# Fitting a minibinder to a flagellar operon protein

The surface this binder covers on its target, a flagellar operon protein from the Terrabacteria group, combines hydrophobic helical side chains with loops that offer backbone hydrogen bonds.

Target sequence: MVDNRLIVNHPINPAGKVQKKPAAPDKTDKQGKKVDFKKVLSRQLKEKTGVKFSKHAQNRLVSRNINLTEKDLNQLKNGIKKAEEKGSRDSLIMVNNVAYVVSVENKTVITAIDDSNIKENVFTNIDSAVFM

Starting binder, 93 residues: SYAATVLFLLKVAFELAKEAKEAGLGPDALRDHRKEFKKLPKSKRLRRAMSRIIDELDKVVADPNATIDDLEAIYKKYKAEYEAAEAAEDADQ

In silico complex, binder last:
């Protein structure tokens, strides 16, 4: 009775078949089908922080071995929210000795700078700083 | 903390394996990305943990009889292990 006769008509897993098996199709199903670590990482970062990370920021996280933990990402999310509540447009947010430069207006982490390089950087276009 | 870092990377590895399995890719899909996981951690301990997790996921991706549920089982096993380890680390704080 619950055959979902309404939902779309398209049987949910109609499948013609069976469960799927991603294998199927033939020819072109391999094109463009690489899995991409940076794409998956980007998606996970957005899920945990609510904002996207620029390609530059992602590269810095990976190449500088910046601590990637859910706790740190949640603290970053909370810092971004604090900056947003203060009406900031571009904020420096510190989490565990890593400086994140965030465009609050564009909801994007622009870069991340680890503690060994913070002293060499000049932050000229930020209008708030949040220490988490 | 070490366990918390493994938990995050485990999620990334699981999502990567799930995409590979759904796309019907063979073992090359995860093997090509092992270098990325070996670059992330500075700790030999972390690199060994991720190598083992990736190898186990890769076997399931490559097995035509295995399903996404088999990947989820691996994920839940490691998640529980490292959540317990994280709790132990936090208790030492």
């Amino acid at each position: 009775m619950v055959d979902n006769r309404l939902i779309v008509n398209h049987p949910i897993n109609p499948a013609g078949k069976v469960q799927k098996k991603p294998a199927a199709p033939d020819k072109t199903d391999k094109q463009g089908k690489k899995v991409d670590f940076k794409k998956v990482l980007s998606r996970q970062l957005k899920e945990k922080t609510g904002v996207k990370f620029s390609k530059h920021a992602q590269n810095r996280l990976v190449s500088r071995n910046i601590n990637l933990t859910e706790k740190d990402l949640n603290q970053l999310k909370n810092g971004i929210k604090k900056a947003e509540e203060k009406g900031s447009r571009d904020s420096l947010i510190m989490v565990n000795n890593v400086a994140y430069v965030v465009s609050v207006e564009n909801k994007t982490v622009i870069t991340a700078i680890d503690d060994s390089n913070i002293k060499e950087n000049v932050f000229t276009n930020i209008d708030s700083a949040v220490f988490m | 903390s070490y366990a918390a870092t493994v938990l995050f990377l485990l999620k990334v590895a699981f999502e990567l394996a799930k995409e590979a399995k759904e796309a019907g890719l063979g073992p090359d899909a995860l093997r090509d990305h092992r270098k990325e996981f070996k670059k992330l951690p500075k700790s030999k301990r972390l690199r060994r943990a991720m190598s083992r997790i990736i190898d186990e996921l890769d076997k399931v991706v490559a097995d035509p009889n295995a399903t996404i549920d088999d990947l989820e089982a691996i994920y839940k096993k490691y998640k529980a292990e490292y959540e317990a380890a994280e709790a132990a680390e936090d208790a030492d704080q």

Binder F8 lies against target L41, Q44, L68 and L73, while binder V12, L16 and H33 cover a patch around target V35, F37 and V40. Every structure and outcome here is computed, and none is measured. Each step makes substitutions in the best binder so far, the working design, and is judged against it.

## Step 1: E15Q+G24K+H33L

Does E15Q+G24K+H33L improve binding to the target?

Prediction: No, it makes binding worse. Binder H33, in helix 2, touches target V35, D36 and F37 and hydrogen-bonds to that valine's backbone. Leucine's side chain cannot make this bond, but with three changes and no reliable pose, the cause is uncertain.

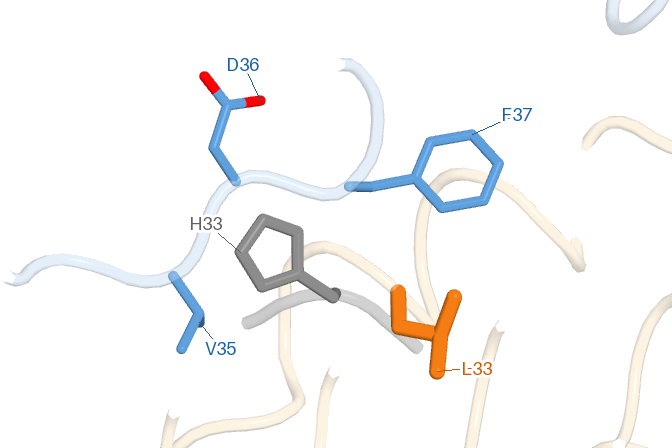
H33L beside target V35, D36 and F37, with the old side chain gray, the new one orange and target residues blue. Here and below, any dashes link polar atoms that lie close in one sampled model; the description keeps to bonds found in a majority of the models.

## Step 2: F8Y+E15K+L25F

What does F8Y+E15K+L25F do to the interaction?

Prediction: It loosens it greatly, leaving no dependable pose. Tyrosine adds a hydroxyl where binder F8 meets target leucines, plausibly a poor home for a polar group. Enlarging binder L25 against target V35 could also contribute.

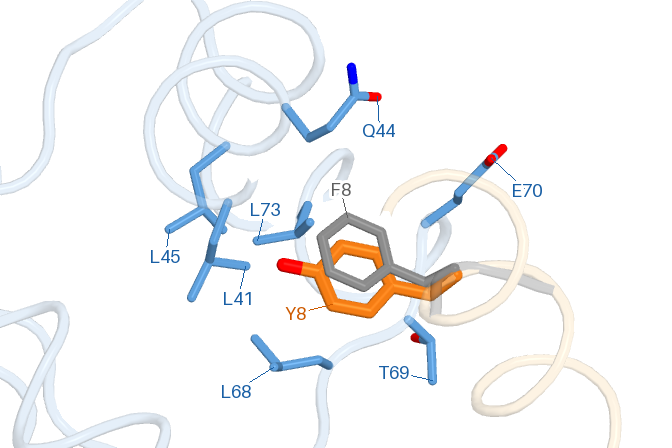
F8Y among target L41, Q44, L68 and L73.

## Step 3: A23K+K38D+L40M

Does A23K+K38D+L40M strengthen the binder's hold?

Prediction: Yes, it strengthens binding. Binder A23 rests on target K33, whereas its lysine replacement hydrogen-bonds to the backbone of target K34. Flexible binder M40 settles against target V62, which leucine only grazes. Either could help; binder position 38 makes no lasting contact. This becomes the working design.

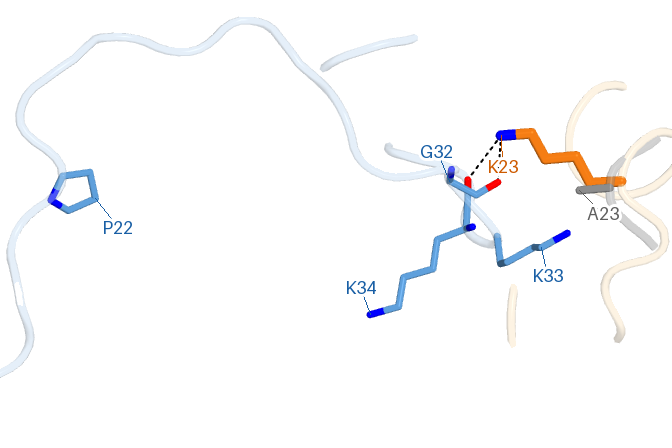
A23K near target G32, K33 and K34.

## Step 4: F8Y+L16M+E36D

Does F8Y+L16M+E36D help, hurt or make no difference?

Prediction: It hurts badly, and the binder cannot be placed reliably. Besides F8, it alters binder L16, on target V35 and V40, and binder E36, on target F37. A second large loss involving F8Y casts suspicion on the hydroxyl without isolating it.

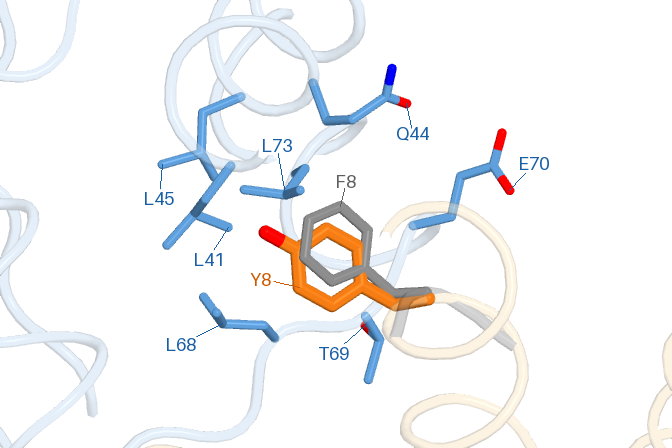
F8Y with target L41, Q44, L68, T69 and L73.

## Step 5: K23G+L25E+H33L

Would K23G+L25E+H33L be an upgrade for binding?

Prediction: No, a steep downgrade, with no trustworthy pose. The binder loses the side chains that hydrogen-bond to the backbone of target K34 and V35, and its L25, against target K33 and K34, becomes charged. Together these may release that target loop.

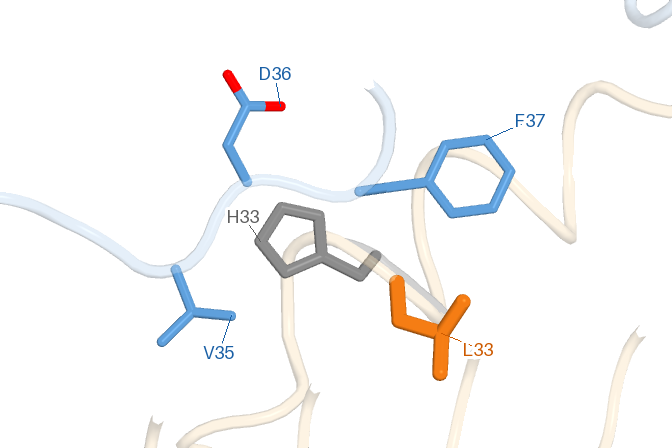
H33L next to target V35, D36 and F37.

## Step 6: T5H+L16F+K23Q

Does T5H+L16F+K23Q improve binding?

Prediction: No, it makes binding worse. Binder H5 gains a hydrogen bond to the backbone of target L68, and binder F16 reaches target D36. However, binder Q23 rests on target V35 without lysine's bond to target K34, and binder K42 loses its bond to target R64. The losses may outweigh the gains.

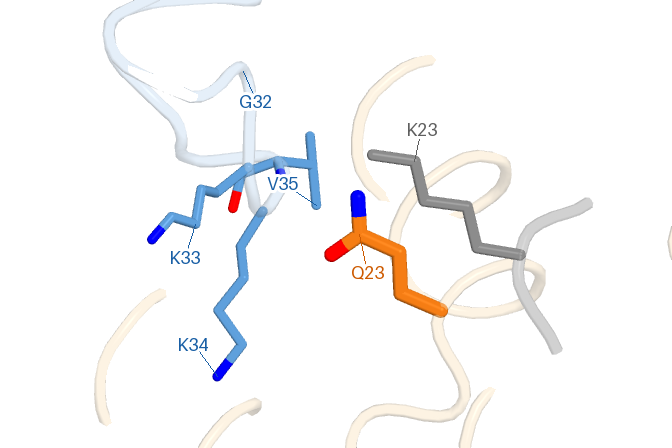
K23Q beside target K33, K34 and V35.

## Step 7: E22R+P41L

What does E22R+P41L do to the interaction?

Prediction: It tightens it, though the contacts do not explain why. Binder position 22 has no steady partner, and P41L trades packing against target S63 and R64 for a faint touch on target N65. Removing proline may let the binder's loop relax. Both substitutions join the working design.

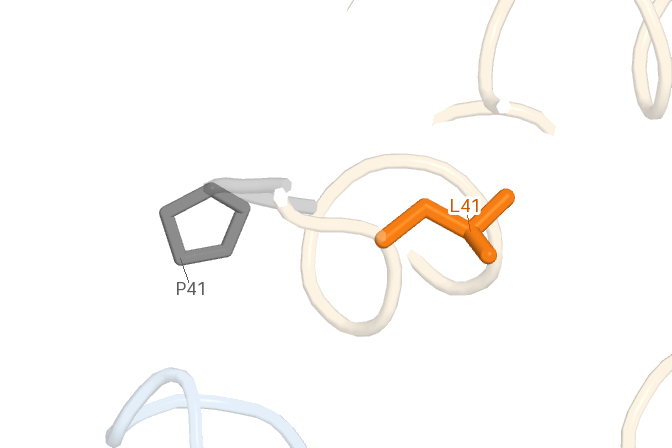
P41L, with no target residue near enough to draw.

## Step 8: V12K+E19D+K42H

Does V12K+E19D+K42H strengthen the binder's hold?

Prediction: No, binding gets much weaker, and no clear pose emerges. Binder V12 sits against target F37 and Q44, where burying a charge is probably costly. The other substitutions alter residues touching target V35, N65 and N67, so blame may be shared.

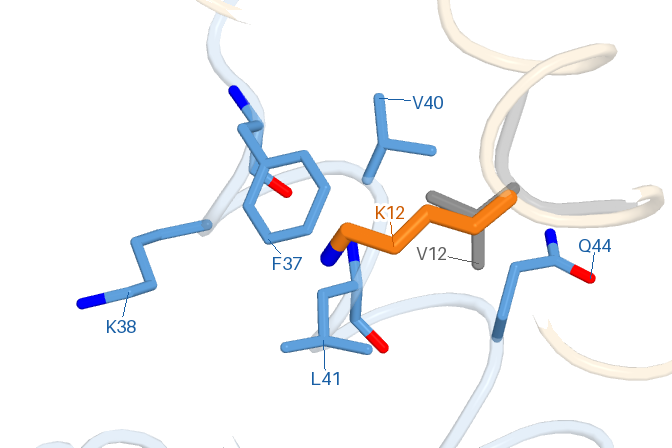
V12K among target F37, V40, L41 and Q44.

## Step 9: E19I+A29S+K42T

Is E19I+A29S+K42T helpful, harmful or neutral?

Prediction: Very harmful, with the binder's placement uncertain. As in step 8, binder E19, on target V35, and binder K42, on target N65 and N67, both become shorter. Their reach may matter, though neither changes alone.

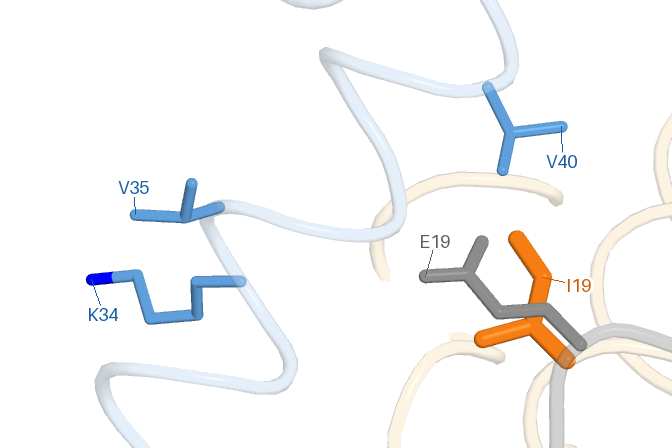
E19I near target K34, V35 and V40.

## Step 10: E15L+A20N+H33R

Would swapping in E15L+A20N+H33R be an upgrade?

Prediction: No, a large downgrade, without a settled pose. Beforehand, binder E15 touches target Q44, while binder A20 and H33 lie by target V35. A long, charged arginine may fit poorly beside target V35 and F37, but all three substitutions remain suspects.

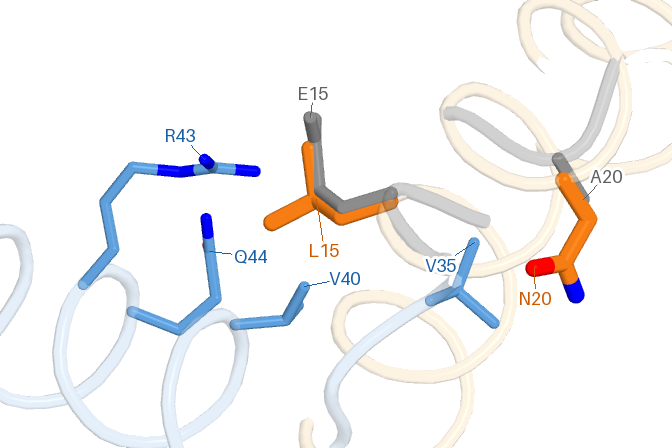
E15L+A20N with target V35, V40, R43 and Q44.

## Step 11: L16M+H33F+L41Q

Does L16M+H33F+L41Q improve binding?

Prediction: No, it is roughly neutral. Binder M16 keeps leucine's contacts with target V35, F37 and V40. Binder F33 still meets target F37 but lacks histidine's hydrogen bond, and the pose shifts. Retained hydrophobic packing may suffice. The working design stays unchanged.

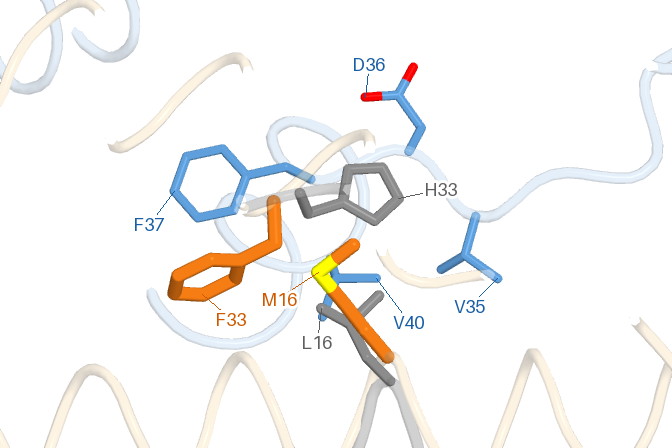
L16M+H33F beside target V35, D36, F37 and V40.

## Step 12: H33Q+E36N+L46A

What does H33Q+E36N+L46A do to the interaction?

Prediction: It tightens it. Binder Q33 lies against target V35 and F37 without histidine's backbone bond. Binder N36 keeps glutamate's contact with target F37, and shedding a charge beside that ring may help. Binder position 46 makes no steady contact, though an indirect effect is possible. All three are carried forward.

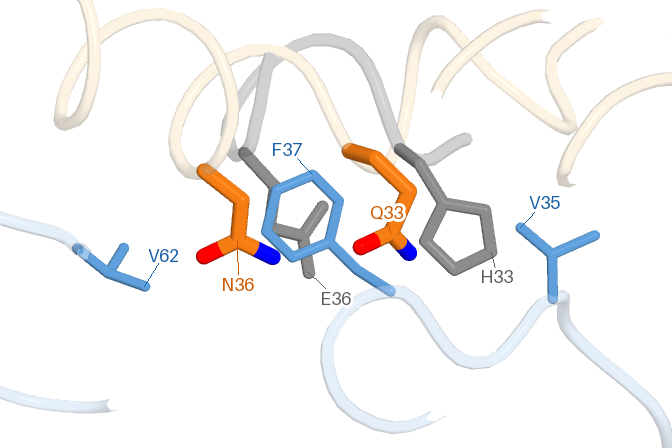
H33Q+E36N near target V35, F37 and V62.

## Step 13: Q33Y+E83K

Does Q33Y+E83K strengthen the binder's hold?

Prediction: No, binding gets weaker. Binder Y33 keeps glutamine's partners and adds a hydrogen bond to the backbone of target V35, yet binder V12 loses target F37. Binder position 83 is off the interface. An extra hydrogen bond need not improve a design.

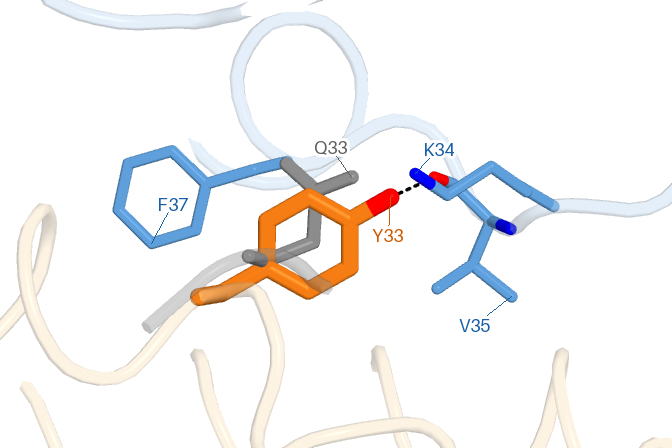
Q33Y beside target K34, V35 and F37.

## Step 14: L30M+A62S+E83K

Is L30M+A62S+E83K helpful, harmful or neutral?

Prediction: Neutral, so it is not kept. None of these positions steadily touches the target. E83K and the lost contact between binder V12 and target F37 both recur without evident cost, pointing toward the tyrosine itself in step 13.

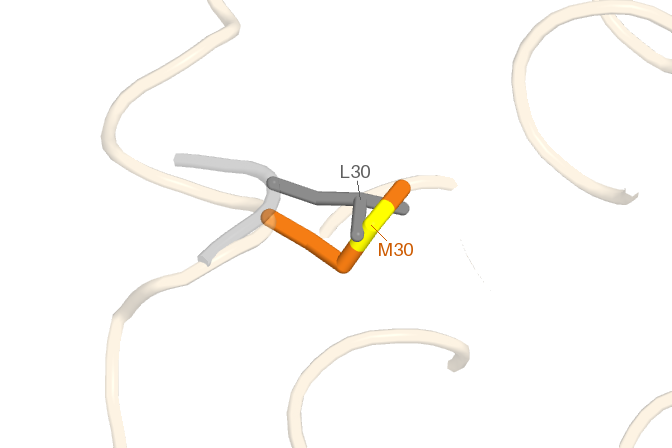
L30M, with no target residue close enough to show.

## Step 15: T5D+D28G+Q33Y

Would T5D+D28G+Q33Y be an upgrade?

Prediction: No, a downgrade. T5D turns packing against target N67 into a hydrogen bond, and binder Y33 again bonds to target V35. Binder position 28 has no steady partner. Tyrosine is the common thread with step 13.

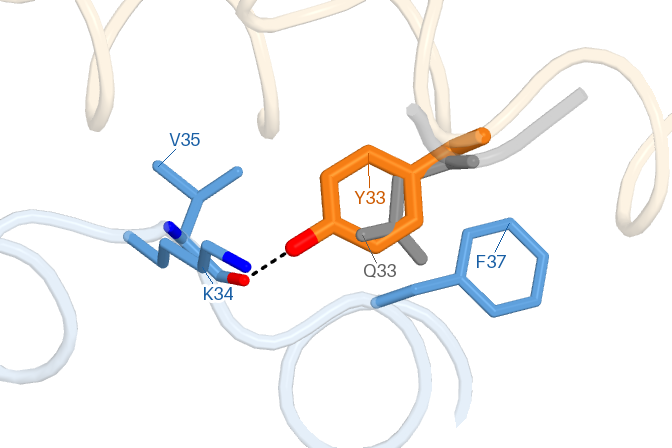
Q33Y with target K34, V35 and F37.

## Step 16: V6I+Q33Y+A73K

Does V6I+Q33Y+A73K improve binding?

Prediction: No, it makes binding worse. Of the new binder residues, only Y33 engages the target, with the same partners as before. Three losses with different companions implicate it, although its contacts do not reveal why.

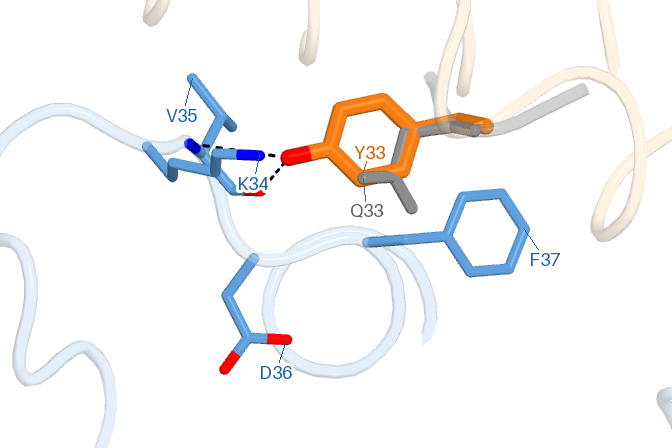
Q33Y near target K34, V35, D36 and F37.

## Step 17: V12L+E15G+N36Y

What does V12L+E15G+N36Y do to the interaction?

Prediction: Nothing notable; the interaction holds. Binder L12 keeps target F37 and reaches target V40 and L41, binder Y36 stays on target F37, and E15G gives up little contact. The patch seems to tolerate larger uncharged neighbours, but none of these substitutions is kept.

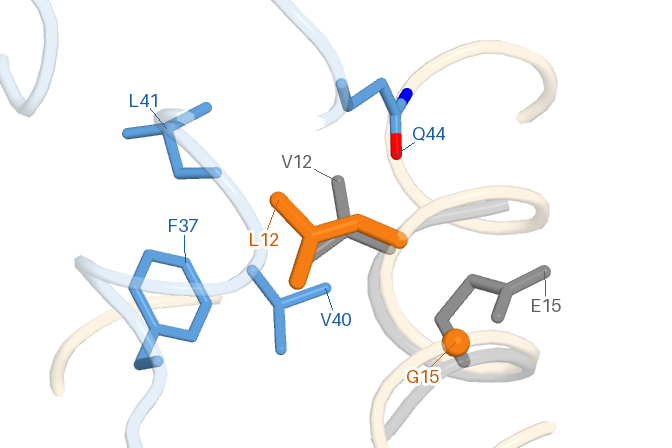
V12L+E15G beside target F37, V40, L41 and Q44.

## What this target wants

The best design comes from step 12, carries E22R+A23K+H33Q+E36N+K38D+L40M+P41L+L46A, and is predicted to bind far better than the start, with a confidently modelled interface.

Final sequence: SYAATVLFLLKVAFELAKEAKRKGLGPDALRDQRKNFDKMLKSKRARRAMSRIIDELDKVVADPNATIDDLEAIYKKYKAEYEAAEAAEDADQ

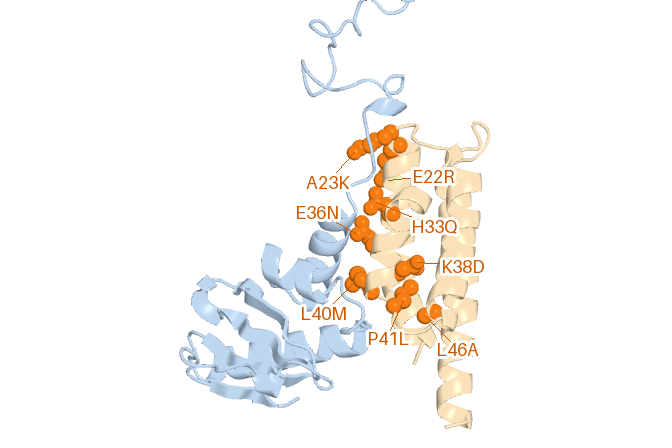
The final complex, with the target pale blue, the binder pale orange and side chains that differ from the start as orange spheres.

The predictions favor a hydrophobic centre: phenylalanine at binder position 8 against target L41, L68 and L73, nonpolar side chains at binder 12 and 16 around target F37, and methionine at binder 40 spanning target F37, L41, L61 and V62. Around it, they favor neutral amides at binder 33 and 36 beside target F37, and keeping the long binder E19 and K42 against the target's loops.

They disfavor tyrosine at binder 33 most consistently, along with combinations that put tyrosine at 8, lysine at 12, or leucine or arginine at 33. Because the substitutions always come in groups, each single-position preference remains an inference.